Designing a minibinder against a DUF488 domain-containing protein

The target is a DUF488 domain-containing protein.

Target sequence: MALENNIFSIGYGNKDINDFILELESFRIEFLIDIRSKPYSKFNEMFNQKLLKLAIETRGIKYGFMGDSLGGLPSDRSCYTQNNKVDYNILKTKDFFIEGLKRLQDANEKKYKVCVMCSESNPKDCHRAKLIGVELQKVGIELRHIIGVSKEKTQIQVISEITKGDGLTTLFGEDNLTSRKKYI

Starting binder sequence: SYENEMKKRAGEEVIAKIKGRGVNYKEAKSADEMLENFREMLEAAKGDDEMIRQVLDFMQPKANQ

Here is the predicted structure of the unmutated complex.
């Protein structure tokens, strides 16, 4: 069955805001969903929440904040290992995350072009790929990672880069539990 | 000050164009006042993609500025 894939991701890194907007517009993004647990950036202050919202809404792109549900640094301390690292296998089971993911699923079903946003330039370094993209794929949605004007990578491509071709099982299955122990 | 930051980052051309559209640009005394100035500038630029781009450039912090 062919997948209907209207959910995107983007990272701003050190991008100029006009370049960031051009990338969004090249995919006709309607909603930018900020999934940063802390929507602030000292290194690229234009992407602080208030300035960012003002900028993109002037261009007709609606801003939403879902850092409390889809953020990579949840406030629920049960999501953390003893070394204060986030355990995605625990996080993905939380009601707030499941609700956030459901909202992305509902938007996809309604064919809204929605882009989730975090700071990391490369999706492989961000929870948007390693957590959200993985969980969306399990429910039949291939997250589309914007990497430039009219340029994208599929979730499959990004996972292949992370695992060097070993696939999803290495990242978030039994092997991923082992991999997280190495990060301690 | 916030006003000094705006002057350093703005071409005086952008401010002049906004004033030409009847927007009263005021010196900002706080971050909130600066945001309101930006909102008014962007509203005045609405429908003019090049002016919006120029205002957004004006709003951006510049490294080493």
């Amino acid at each position: 069955m062919a997948l209907e894939n209207n959910i995107f991701s983007i990272g701003y890194g050190n991008k100029d805001i006009n370049d960031f907007i051009l990338e969004l517009e090249s995919f006709r993004i309607e909603f930018l969903i900020d999934i940063r647990s802390k929507p602030y950036s000292k290194f690229n202050e234009m992407f602080n929440q208030k300035l960012l919202k003002l900028a993109i809404e002037t261009r007709g792109i609606k801003y939403g904040f879902m850092g409390d549900s889809l953020g990579g640094l949840p406030s629920d301390r049960s999501c953390y290992t003893q070394n204060n690292k986030v355990d995605y296998n625990i996080l993905k089971t939380k009601d707030f995350f499941i609700e956030g993911l459901k909202r992305l699923q509902d938007a996809n079903e309604k064919k809204y072009k929605v882009c989730v946003m975090c700071s990391e330039s490369n999706p492989k370094d961000c929870h948007r790929a390693k957590l959200i993209g993985v969980e969306l794929q399990k429910v039949g949605i291939e997250l589309r990672h914007i990497i430039g004007v009219s340029k994208e990578k599929t979730q499959i491509q990004v996972i292949s880069e992370i695992t060097k071709g070993d696939g999803l099982t290495t990242l978030f299955g039994e092997d991923n539990l082992t991999s997280r122990k190495k990060y301690i | 000050s916030y006003e000094n930051e705006m002057k350093k980052r703005a071409g005086e051309e952008v401010i002049a164009k906004i004033k030409g559209r009847g927007v009263n640009y005021k010196e900002a005394k706080s971050a909130d006042e600066m945001l309101e100035n930006f909102r008014e500038m962007l509203e005045a630029a609405k429908g003019d993609d090049e002016m919006i781009r120029q205002v957004l450039d004006f709003m951006q912090p510049k490294a080493n500025q």

All structures and outcomes described here come from computation, not from experiment.

Round 1. What follows from changing R to E at position 53 of the starting binder, the first parent?

Prediction: The replacement is severely damaging. In the parent, R53 on helix 3 lies against target N18 and hydrogen bonds to it through its own backbone. The variant has no reliable bound arrangement. Glutamate has the same backbone, so the side chain's fit or charge probably matters. The parent stays.

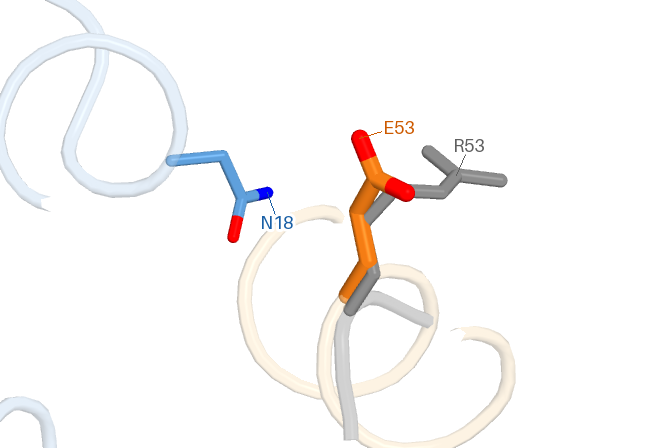
R to E at position 53 beside target N18, with the old side chain gray, the new one orange and the target residue blue. Only one of the repeated predictions is pictured each time, with dashes for its possible hydrogen bonds; the text follows the consensus of the predictions, so the two can differ.

Round 2. How does the binder respond to L to S at position 42?

Prediction: This is highly damaging. L42 on helix 2 rests against target L54 and T58, whereas the serine variant cannot be placed with confidence. A small polar side chain probably covers this patch poorly.

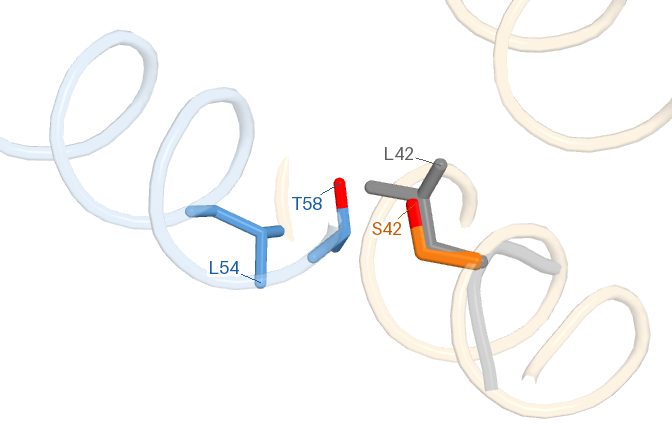
L to S at position 42, with target L54 and T58.

Round 3. What about R to K at position 53 together with Q to R at position 60?

Prediction: The pair is severely damaging. Binder Q60, on helix 3, packs against target D16, I17 and M46 and hydrogen bonds to D16 and the I17 backbone. No dependable complex emerges for the variant. Arginine may not fit the glutamine's site, or lysine may not reproduce the contact of R53 with target N18.

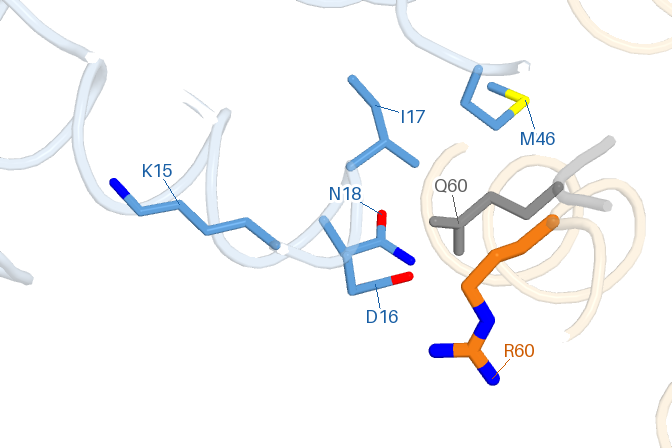
Q to R at position 60, with target K15, D16, I17, N18 and M46.

Round 4. What is the effect of R to Y at position 39, R to S at position 53 and D to T at position 57?

Prediction: Together they are very damaging. In the parent, R39 on helix 2 touches target L54, while R53 and D57 on helix 3 hydrogen bond to target N18. The variant's placement is uncertain, and no single replacement can be blamed.

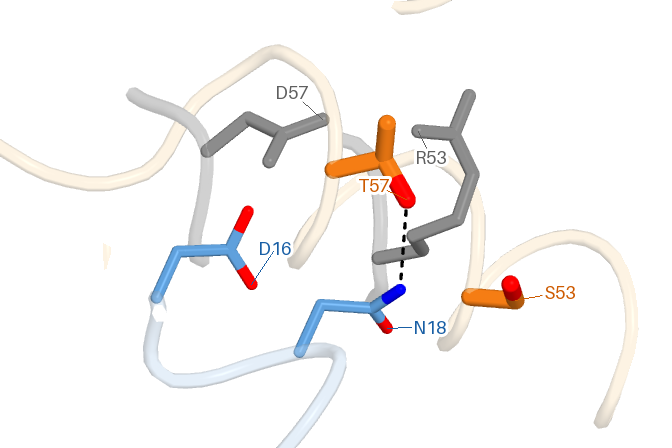
R to S at position 53 and D to T at position 57, with target D16 and N18.

Round 5. How does L to D at position 35 fare?

Prediction: It is damaging, though less so than the preceding changes. L35 on helix 2 sits against target K50 and L51, and with aspartate no convincing binding mode appears. An acid could in principle pair with the lysine, but nonpolar packing seems to matter more here.

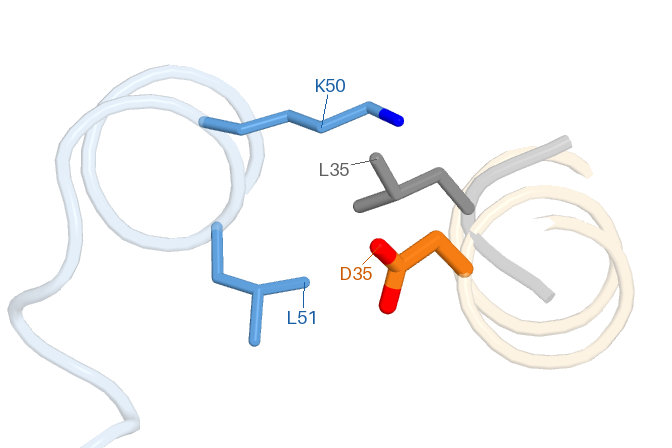
L to D at position 35, with target K50 and L51.

Round 6. What happens with L to A at position 42 and D to P at position 49?

Prediction: The combination is severely damaging, leaving no trustworthy bound structure. Alanine offers target L54 and T58 much less surface than leucine does. Binder D49 only grazes target R59, but proline could distort helix 3, so either replacement may be responsible.

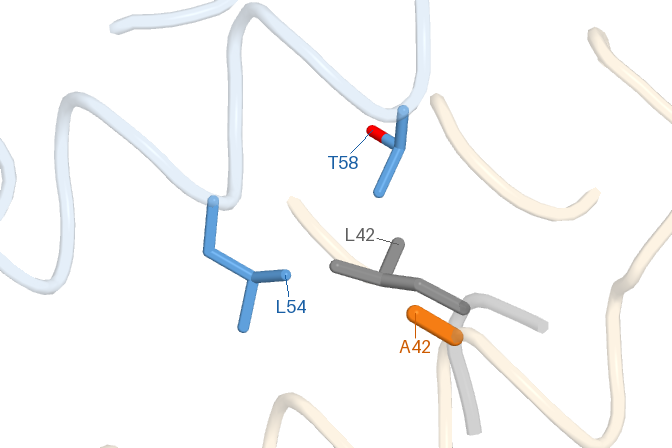
L to A at position 42, with target L54 and T58.

Round 7. What comes of L to N at position 35, with D to E at both position 49 and position 57?

Prediction: This set is highly damaging, and its contacts cannot be read reliably. As in round 5, a polar residue replaces the leucine facing target K50 and L51. That is a plausible cause, although the longer acids near target R59 and N18 may contribute.

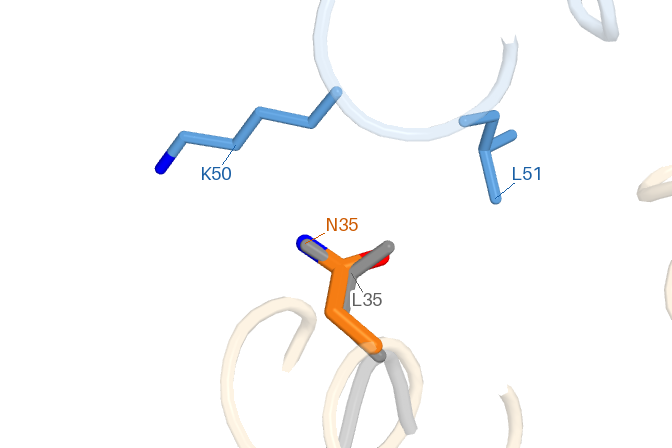
L to N at position 35, overlaid on the parent's pose, with target K50 and L51.

Round 8. What does I to A at position 18 of the binder do?

Prediction: The replacement is advantageous. This position lies on helix 1, and neither isoleucine nor alanine makes lasting contact with the target, so the contacts do not explain the gain. The variant becomes the parent.

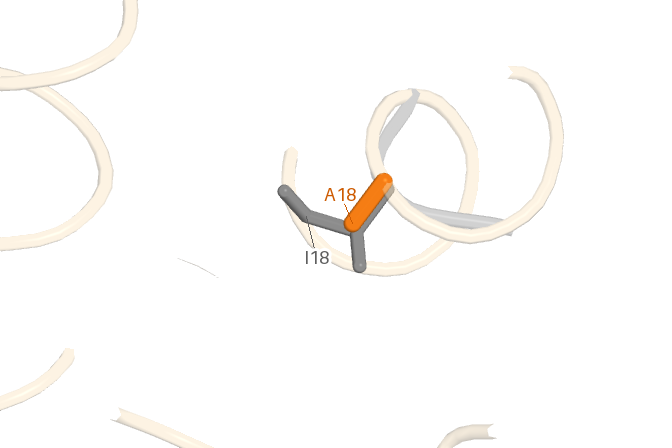
I to A at position 18 of the binder, with no target residue near enough to draw.

Round 9. How does the parent take L to V at position 35, I to E at position 52 and D to E at position 57?

Prediction: The changes are severely damaging, and the variant finds no well-defined place on the target. Valine shortens the side chain facing target K50 and L51. Glutamate brings charge where I52, on helix 3, meets target T58, and at position 57 it lengthens a hydrogen bond partner of target N18. Any of these could matter.

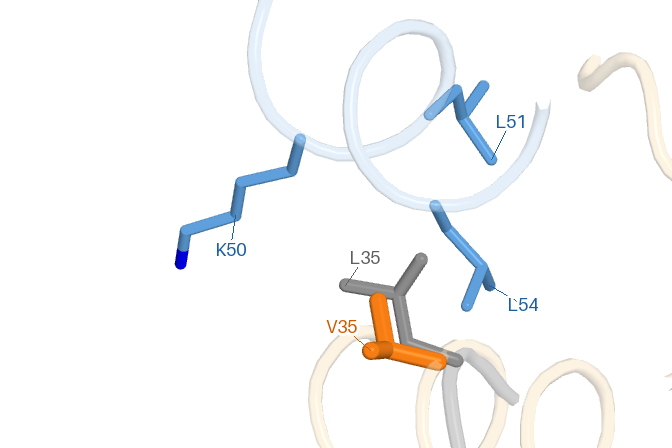
L to V at position 35, overlaid on the parent's pose, with target K50, L51 and L54.

Round 10. What results from D to F at position 49, R to Q at position 53 and D to E at position 57?

Prediction: The trio is very damaging. In this parent, D49 forms a salt bridge with target R59, which phenylalanine cannot make, and R53 and D57 engage target N18. The variant yields no credible complex. This fits the sensitivity of position 53 in round 1, without isolating it.

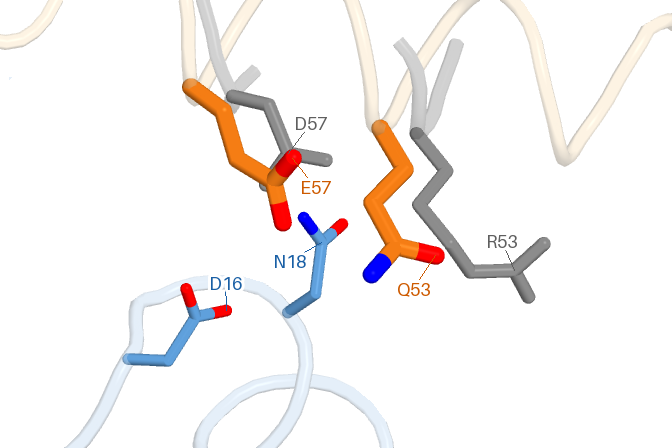
R to Q at position 53 and D to E at position 57, overlaid on the parent's pose, with target D16 and N18.

Round 11. What about E to A at position 13 with R to A at position 39?

Prediction: The pair is tolerated, with little change. Position 13 on helix 1 has no persistent target contact before or after. A39 still touches target L54, suggesting that this contact needs neither the length nor the charge of arginine. The parent is retained.

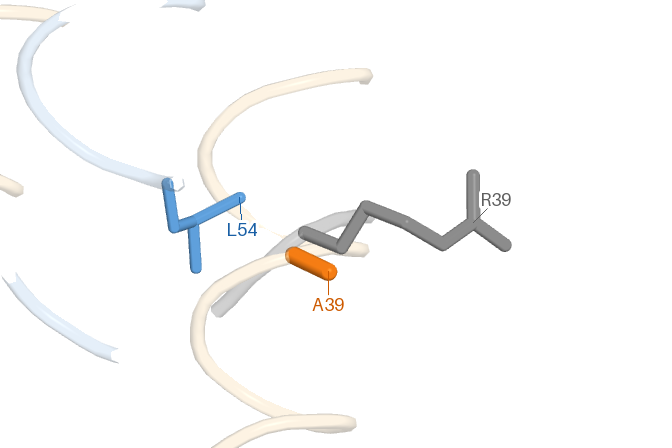
R to A at position 39, with target L54.

Round 12. How do R to A at position 39, E to K at position 43 and P to L at position 61 fare together?

Prediction: They are strongly advantageous. A39 keeps the contact with target L54, and position 43 on helix 2 has no steady partner on the target either way. P61 on helix 3 lies against target E45 and M46, but L61 gives up those contacts.

Nearby, binder A63 now meets target E45. Binder Q60 packs against target D16 and trades its hydrogen bond with that residue for one to the backbone of target K15. The close approach of like charges between binder D57 and target D16 also disappears. Removing proline may let the end of helix 3 settle differently, but no variant tests that alone. All three replacements carry forward.

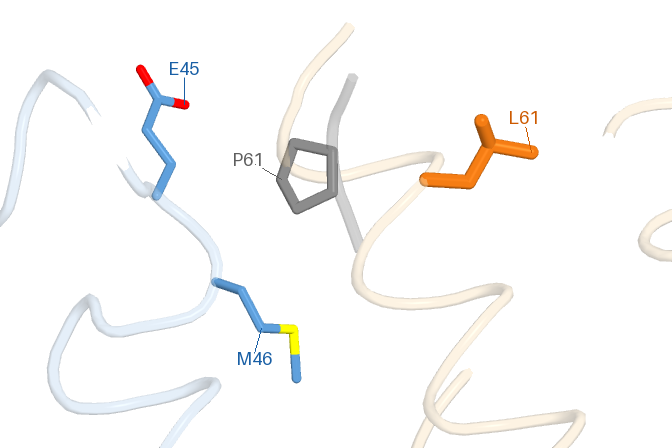
P to L at position 61, with target E45 and M46.

Round 13. What follows from V to A at position 14 and D to S at position 57?

Prediction: This pairing is advantageous. Position 14 on helix 1 makes no consistent target contact in either form. S57 preserves the hydrogen bond to target N18 without carrying a charge. Binder K7 gains a salt bridge with target D16, L35 reaches target L54, and Q60 hydrogen bonds to target N44, while F38 leaves target L51 and L56 leaves target N18. A small neutral residue may suit the acidic surroundings of D16, though the credit cannot be divided. Both replacements join the parent.

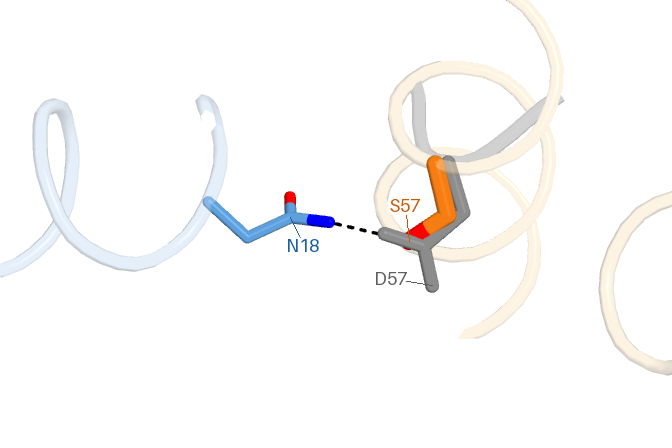
D to S at position 57, with target N18.

Round 14. What is the effect of L to F at position 42 and D to S at position 49?

Prediction: The two are tolerated, leaving the design about level. F42 covers target L54 and T58 as leucine does, and S49 loses only a glancing contact with target R59. Binder I52 leaves target T58, while M34 gains target L51 and L56 gains target I17 and N18. Taken with rounds 2 and 6, this suggests that position 42 needs nonpolar bulk more than one exact shape. Neither replacement is kept.

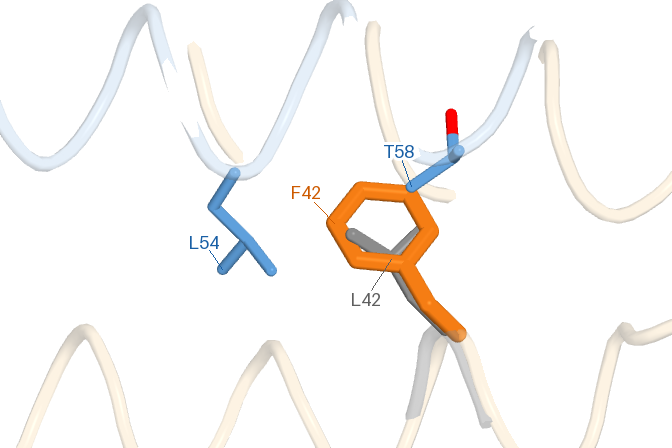
L to F at position 42, with target L54 and T58.

Round 15. What happens with I to D at position 52 and Q to N at position 60?

Prediction: The result is severely damaging. D52 exchanges packing against target T58 for a salt bridge with target R59. N60 still touches target D16, I17 and M46 and bonds to the I17 backbone, but lacks the hydrogen bonds to target N44 and the K15 backbone. Binder L35 and N64 lose packing against target L54 and N44, respectively, while F38 and L56 regain the contacts lost in round 13. The new salt bridge apparently cannot offset the shorter amide, the lost packing, or both.

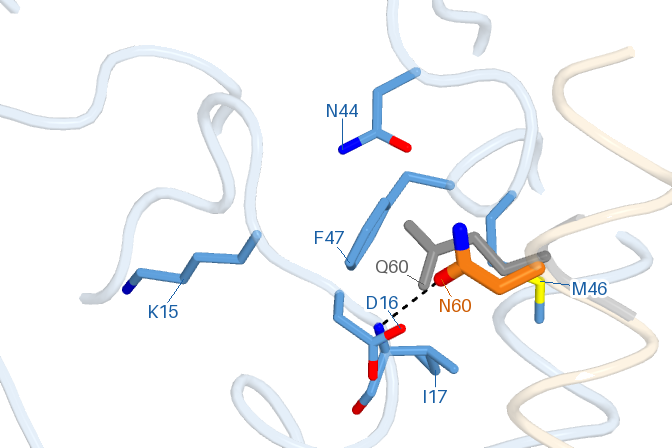
Q to N at position 60, with target K15, D16, I17, N44, M46 and F47.

Round 16. What does E to A at position 13 do on its own?

Prediction: It is tolerated and essentially neutral. Neither side chain holds a contact with the target, in agreement with round 11. The parent stays.

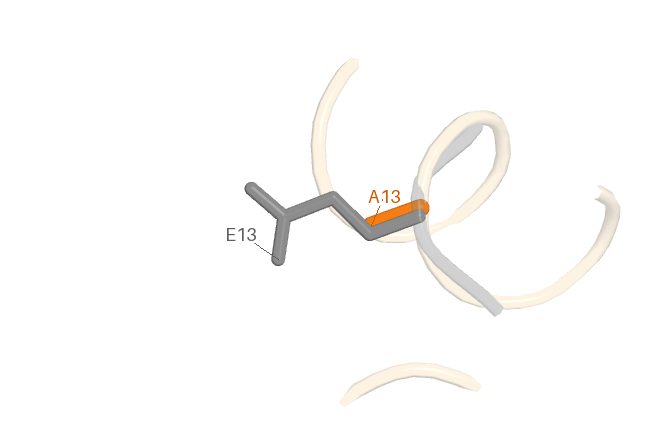
E to A at position 13, with no target residue near enough to draw.

Round 17. How does the binder respond to L to I at position 35, R to D at position 53 and N to D at position 64?

Prediction: The set is highly damaging. I35 keeps target K50 and L51 but misses L54. D53 turns a like-charge approach to target R59 into a salt bridge, yet lets go of target N18. Binder N64, on helix 3, packs against target N44 and hydrogen bonds to it and to the backbone of E45 and M46, whereas D64 merely brushes N44. Binder Q60 loses its bond to target K15 and its packing against I17, although F38 and L56 gain contact with target L51 and R59, respectively. The losses probably outweigh the gains, but their individual costs are unknown.

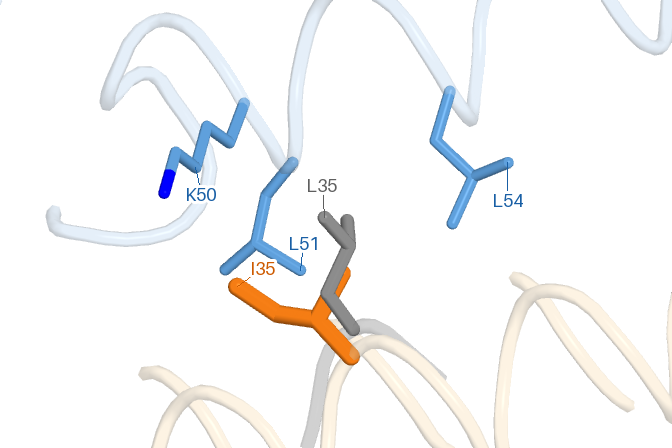
L to I at position 35, with target K50, L51 and L54.

The best design is the parent from round 13, predicted to be far better than the start. It carries V to A at position 14, I to A at position 18, R to A at position 39, E to K at position 43, D to S at position 57 and P to L at position 61.

Final binder sequence: SYENEMKKRAGEEAIAKAKGRGVNYKEAKSADEMLENFAEMLKAAKGDDEMIRQVLSFMQLKANQ

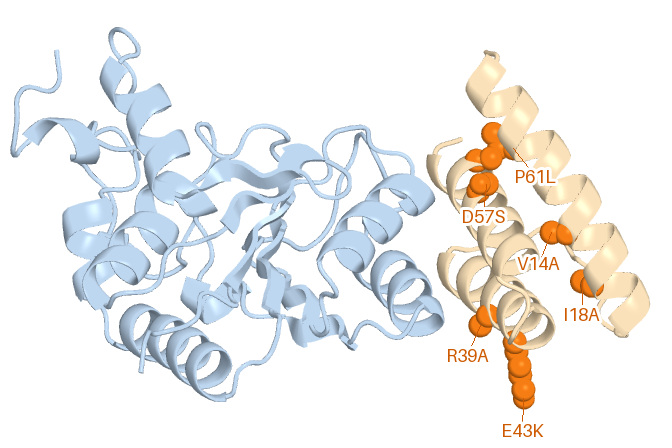
The whole final complex, with the target pale blue, the binder pale orange and the side chains that differ from the start as orange spheres.

The predictions favor a binder that lays nonpolar side chains along the target helix bearing K50, L51, L54, A55 and T58. That means leucine at position 35, a bulky residue such as leucine or phenylalanine at 42, and retained I52 and L56, with alanine sufficient at 39. Around target K15 to N18 and N44 to M46, they favor the hydrogen bonds made by binder R53, S57, Q60 and N64. In the final model, binder M59 also rests against target M46, while K7 and D32 form salt bridges with target D16 and K50, respectively.

The predictions disfavor polar residues at binder position 35, small ones at 42 and glutamate at 53. Every combination that replaces I52, R53, Q60 or N64, or puts glutamate at 57, also fares badly, though the individual effects are not separated. Giving up existing packing and hydrogen bonds for a salt bridge with target R59 is predicted to be a poor trade.